# Mutating a minibinder against a Halobacillus phosphatase

Our target is D,D-heptose 1,7-bisphosphate phosphatase from Halobacillus.

Target sequence: MRAVFIDRDGTLGGSDQIEYPGEFTLYKGVEEHIRKLKDSGFLLFSFTNQPGISEGRCSKEQFRKELLGFGMDDVYLCPHKPSDQCECRKPATGMIEEACYDYHLKLNECIVIGDRLKDMEAGKRAGCKRILVRTGGGEEALRELERNQEVVFIHYVAIDINDAIQWLLRSL

Starting binder: DIYQRHVIEAVKKHLREEEGEDPDDYNYLKVAVLQALAQDGNIYTLDVLVVKKNGESKILEVEVDFSN

In silico complex, binder last:
Amino acid sequence: MRAVFIDRDGTLGGSDQIEYPGEFTLYKGVEEHIRKLKDSGFLLFSFTNQPGISEGRCSKEQFRKELLGFGMDDVYLCPHKPSDQCECRKPATGMIEEACYDYHLKLNECIVIGDRLKDMEAGKRAGCKRILVRTGGGEEALRELERNQEVVFIHYVAIDINDAIQWLLRSL
Amino acid sequence: DIYQRHVIEAVKKHLREEEGEDPDDYNYLKVAVLQALAQDGNIYTLDVLVVKKNGESKILEVEVDFSN
Repeated sequence: MRAVFIDRDGTLGGSDQIEYPGEFTLYKGVEEHIRKLKDSGFLLFSFTNQPGISEGRCSKEQFRKELLGFGMDDVYLCPHKPSDQCECRKPATGMIEEACYDYHLKLNECIVIGDRLKDMEAGKRAGCKRILVRTGGGEEALRELERNQEVVFIHYVAIDINDAIQWLLRSL
Repeated sequence: DIYQRHVIEAVKKHLREEEGEDPDDYNYLKVAVLQALAQDGNIYTLDVLVVKKNGESKILEVEVDFSN
């Protein structure tokens, strides 16, 4: 099976502030593009670092309900702070590996879409194709690549998630 | 990754033939495809961000043939 792993903050929507369920707004056109991508035969998974969960600011259930409501087929969350040294927080691959086990994925046919180099690094480590969006932190991520901070091949740099989905549909 | 291999090979060819540069001066772990400028079947003209080993970056217009 094939999947697209899609980050939440700065990729599906949001602003320049941290936004929890109830305050988070999708970018325009995202629900329509999610439908098109699902209709092409991809499973769609959220994979998001949400340290606010371990800090008691929001629950896994609130995030899960929100993301399923946007049309995700399943939701993978890392609730940990960076200091917790877990295996799920991106750039680690634990969320991708869990989805691979649950759904019997062919990871070399899967795609990661995100706005930060840690999303790209998680995809690289897991053997997925990688799309960087320019929304959210995406422009800074490109500057970081230029500054020799991280090493990763990026398969496509998309204006936004809708452009990323259109590129995937054309590349099928 | 076949896609990645085709892009990197086309970048190396372009650097030698169009820029007169040594492809070994570049870090092929730091590449990003920015857009497709044109398409004719399996032949794409792409804007590709590349980074030299010294940290300097360029955007190259590269023709990539994705045919078998």

Every structure and outcome here is predicted, and none is measured.

## L29D and L46Y

The L29D, L46Y variant's engagement with the target likely intensifies. In a binder loop, D29 keeps the leucine's packing against target V151 and its backbone hydrogen bond with target V152. Position 46, on the second strand, makes no lasting contact either way. Binder L34 now reaches target L142, which may help, though we cannot credit either mutation alone. This becomes our baseline.

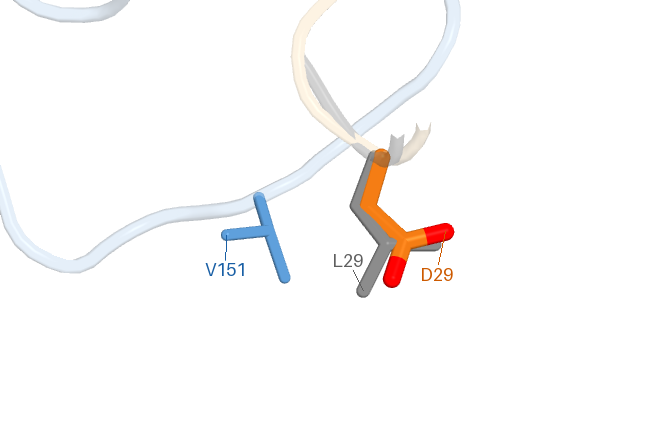
L29D beside target V151, with the old side chain gray, the new one orange and the target blue. Only one of the repeated predictions is pictured each time, with dashes for its possible hydrogen bonds; the text follows the consensus of the predictions, so the two can differ.

## Y3F, Q4F, A32L and L34I

Modelling says Y3F, Q4F, A32L and L34I greatly weaken the interface, leaving no reliable pose. In the binder's helix, Y3F removes the hydroxyl that presumably bonds to the backbone of target H155. On the first strand, a leucine at 32 may crowd target I154.

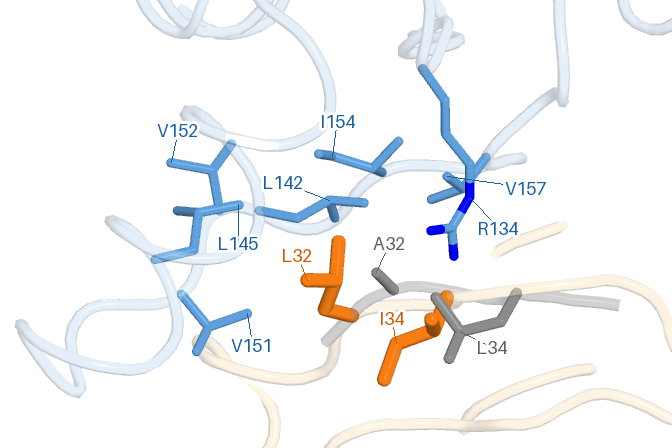
A32L and L34I near target L142, I154 and V157.

## D29V and S57H

The predicted effect of D29V and S57H on binding, judged against the baseline, is a large reduction. The binder cannot be placed with confidence. Its third strand normally hydrogen-bonds to target E146 through S57, and a bulky histidine may not fit that geometry.

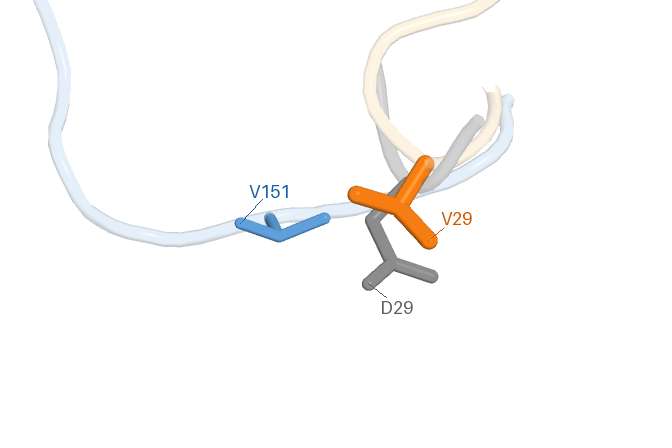
D29V beside target V151.

## A36I

Note that A36I leaves predicted affinity about as it is. The first-strand alanine has no lasting contact, and isoleucine only grazes target W167 and R170. Binder K30 gains a hydrogen bond to target N148, to little apparent effect. We keep the baseline.

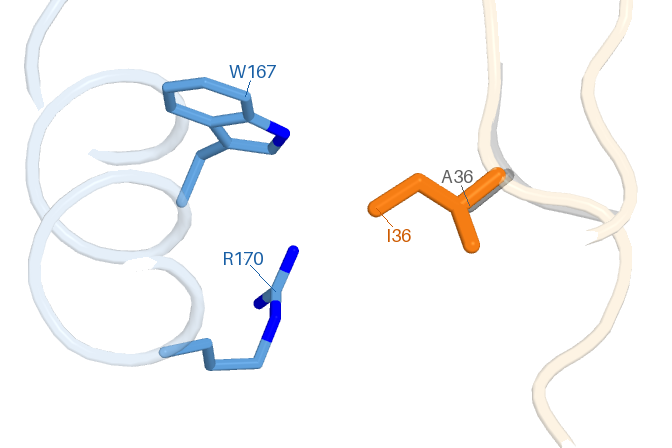
A36I near target W167 and R170.

## Q4Y, K30M, V33D and S57R

With Q4Y, K30M, V33D and S57R, engagement likely fades sharply, and no dependable pose emerges. Methionine lacks the amine that K30 offers to target L145 and N148. Aspartate, a poor strand former, also brings charge where V33 pairs with target I154 and V157. Either could hurt.

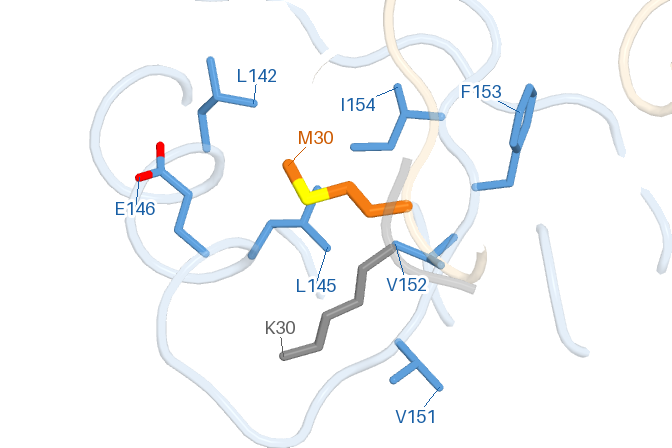
K30M overlaid on the baseline pose, near target L145, E146 and V151.

## D1N, Q4F, A32L and L49I

Modelling says D1N, Q4F, A32L and L49I weaken the interface severely. With the new pose uncertain, we look at the baseline, where these positions meet target H155, F153, I154 and E146, respectively. Q4F and A32L have now appeared together in two losses, which makes them suspects.

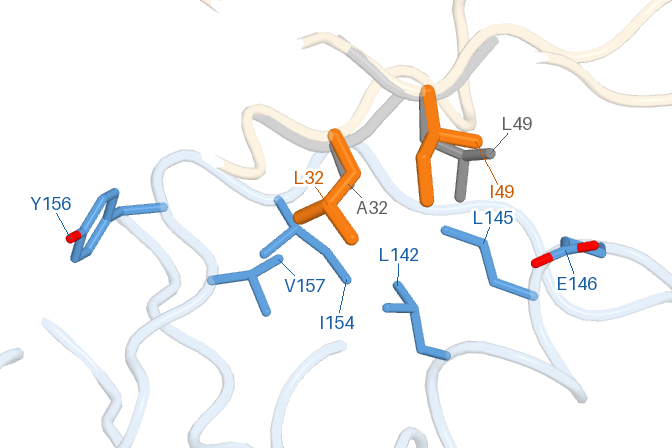
L49I and A32L overlaid on the baseline pose, near target E146 and I154.

## V31S and A38E

The computed effect of V31S and A38E on binding is roughly neutral. Loop residue 31 still rests against target F153 and shares a backbone bond with target I154, so valine seems dispensable. Position 38 stays out of the interface, while binder D29 adds a backbone bond to target F153. The baseline stands.

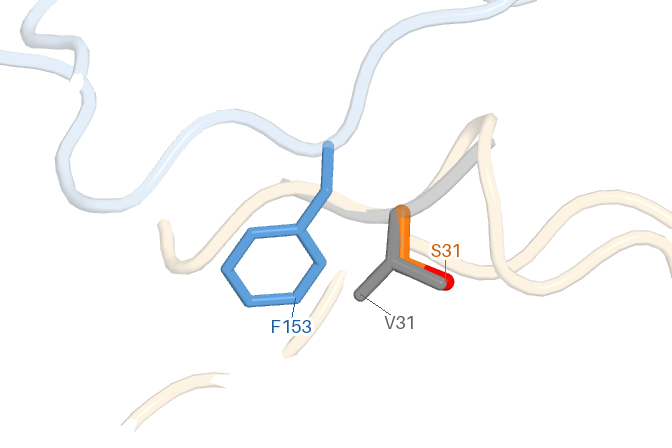
V31S beside target F153.

## Y3S, D29F, A32I and V33N

Note that Y3S, D29F, A32I and V33N greatly weaken expected affinity. No convincing complex forms. Binder Y3 lies against target F153, H155 and W167, and serine is probably too small to cover those rings, though the other mutations may contribute.

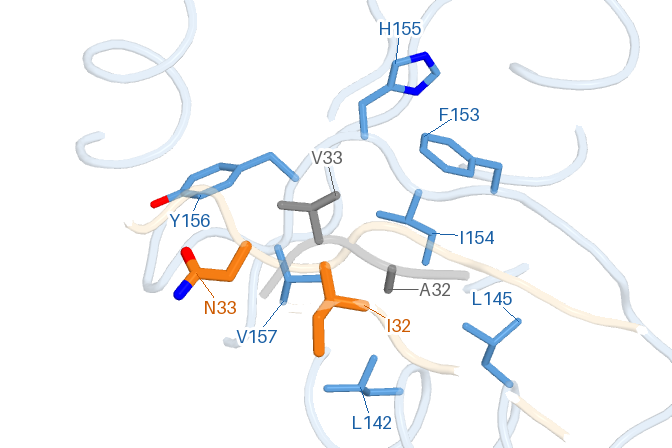
V33N and A32I overlaid on the baseline pose, near target I154, H155 and V157.

## D1Q, V33M, L34W and L49N

The D1Q, V33M, L34W, L49N variant's engagement likely falls steeply, and its placement is unresolved. Binder L34 fits against the hydrophobic target residues L142 and V157, where tryptophan may be too large. L49N also makes a packing residue polar.

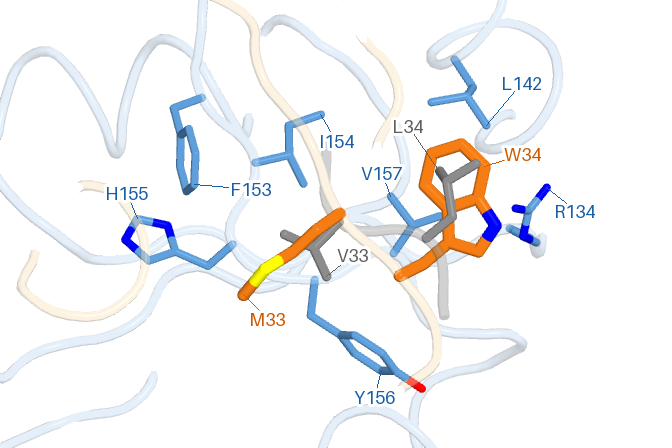
V33M and L34W overlaid on the baseline pose, near target L142, H155 and V157.

## Q4M, L34K, L49N and V51A

Modelling says Q4M, L34K, L49N and V51A leave a far weaker interface, with no trustworthy pose. Lysine brings a charge toward target L142 and V157, while the second-strand mutations remove nonpolar bulk near target E146. Lost packing is a plausible cause.

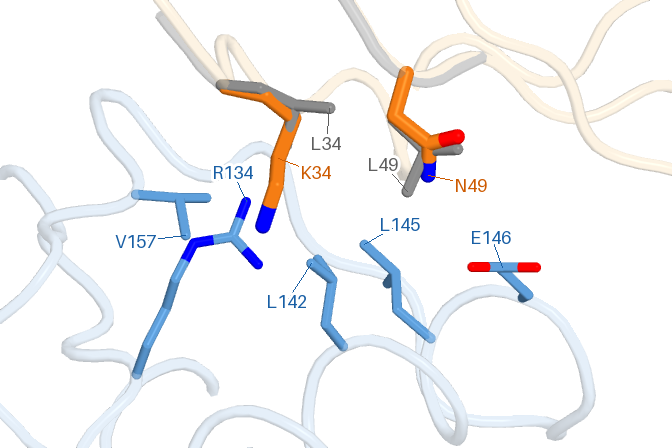
L34K and L49N overlaid on the baseline pose, near target L142, E146 and V157.

## Q4F and L34V

Against the baseline, the predicted effect of Q4F and L34V is a large reduction in binding. The pose is again uncertain. Valine may be too short to reach target L142, or phenylalanine may fit poorly against target F153. We cannot separate the two.

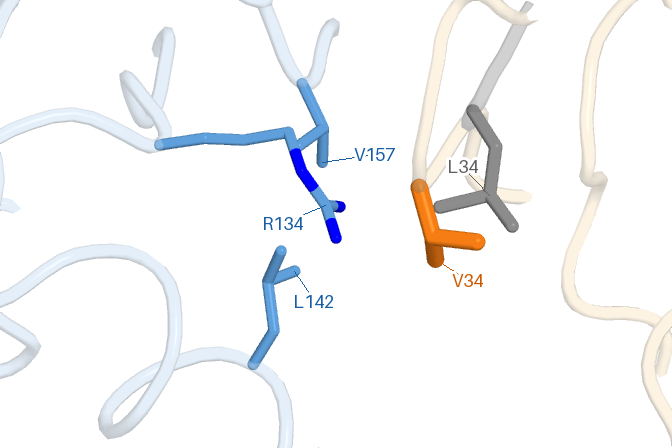
L34V near target R134, L142 and V157.

## H6K, V31S, Q35K and A36I

Note that H6K, V31S, Q35K and A36I improve predicted affinity. Neither lysine makes a lasting contact, S31 keeps the valine's contacts, and I36 brushes target Y156, W167 and R170. Elsewhere, binder Q4 gains a hydrogen bond to target R130, and binder D29 a backbone bond to target F153.

V31S and A36I change little in earlier variants, so the lysines or the combination may matter. All four enter the baseline.

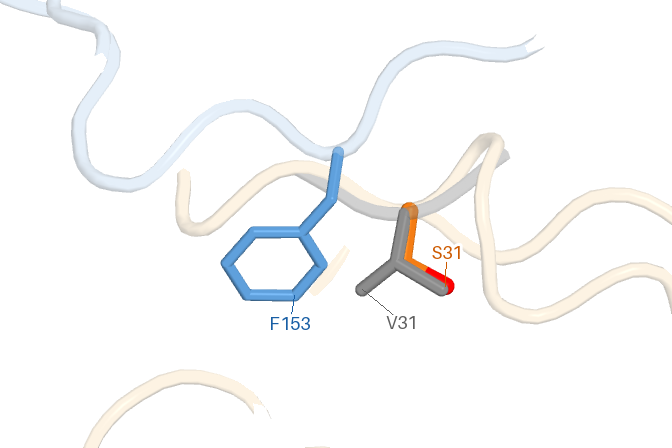
V31S next to target F153.

## Y28L

The Y28L variant's engagement likely intensifies. Both side chains only skim target F153 from the loop, so direct contact does not explain the gain. Nearby, binder K30 gains a hydrogen bond to the backbone of target L145, while binder D29 lets go of target V151 and V152. Perhaps leucine lets the loop settle differently. We carry it forward.

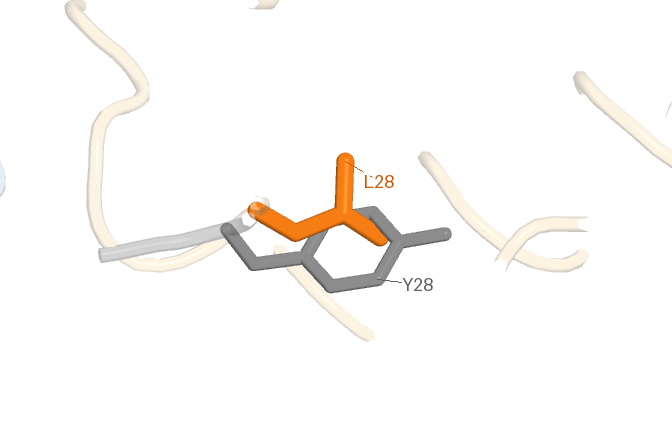
Y28L, with no target residue close enough to draw.

## Q4Y and A32Y

Modelling says Q4Y and A32Y greatly weaken the interface, and the binder finds no clear position. Tyrosine at 4 may forfeit the glutamine's bond to target R130. At 32, a large ring would have to fit where only a methyl group meets target I154.

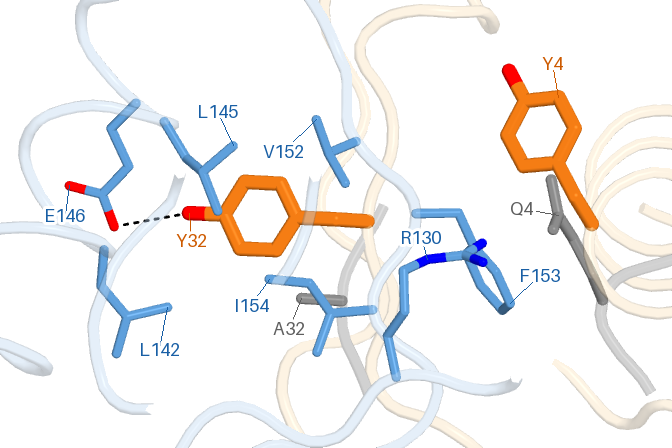
A32Y and Q4Y near target R130, F153 and I154.

## S31V, K35Q, I36P and N42D

The computed effect of S31V, K35Q, I36P and N42D on binding is a large reduction. Here we do have a pose. V31 keeps the serine's contacts, D42 makes no lasting ones, and Q35 lies against target Y156 and I159. Position 36 trades target W167 for Y156.

Binder D29 regains target V151 and V152, but D1 loses its packing with target H155, K30 its bond to target E146, and L34 its contact with target L142. Proline may distort the first strand and shift the binder.

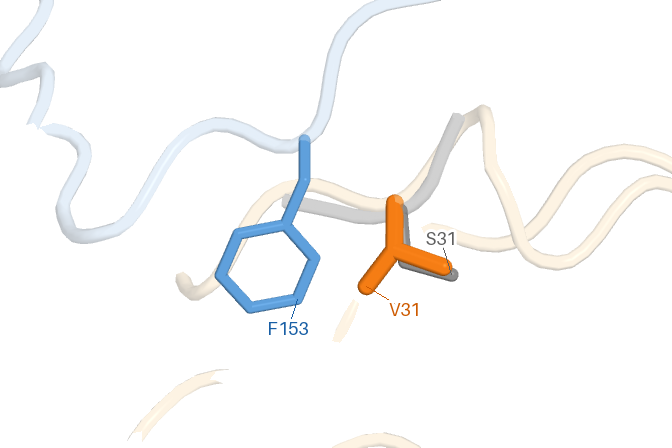
S31V beside target F153.

## Q4V, V7L, A32F and S57R

Note that Q4V, V7L, A32F and S57R sharply weaken expected affinity, leaving no credible pose. Valine's side chain cannot hydrogen-bond to target R130, and larger residues at 7 and 32 may crowd target F153 and I154. Arginine could in principle pair with target E146, but it does not rescue this combination.

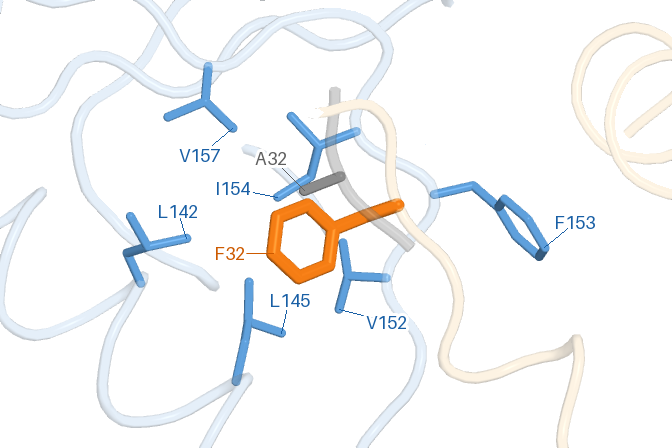
A32F near target L145, F153 and I154.

## What this target wants from a binder

The best design carries H6K, Y28L, L29D, V31S, Q35K, A36I and L46Y. It is predicted to bind far better than the start, with a confidently modelled interface.

Final binder: DIYQRKVIEAVKKHLREEEGEDPDDYNLDKSAVLKILAQDGNIYTYDVLVVKKNGESKILEVEVDFSN

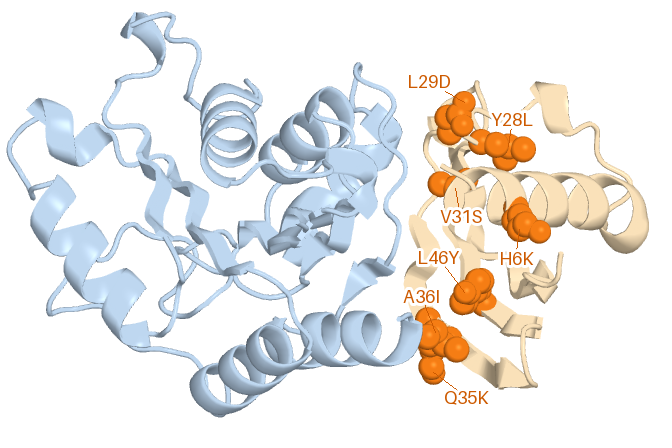
The final complex, with the target pale blue, the binder pale orange and the mutated side chains as orange spheres.

The predictions favor backbone pairing of binder D29, S31 and V33 with target F153, I154 and V157. Along that stretch, they favor a small A32, a strand-forming V33, and a leucine at 34 against target L142 and V157. Position 31 accepts serine or valine.

From the helix, they favor an aromatic Y3 against target F153, H155 and W167, aliphatic V7 and I8 on target F153, and a polar Q4 reaching target R130. Around this core, binder D1 hydrogen-bonds to target H155, K30 to the target backbone around L145, and a small S57 to target E146. Binder I36, L49 and V51 add nonpolar packing.

The predictions disfavor variants that enlarge 32 or 57, or replace Y3, Q4, V33 or L34, and also the one with proline at 36. These mutations always come with others, so individual blame remains an inference. The predicted gains come from keeping the core side chains and adjusting the loop and periphery.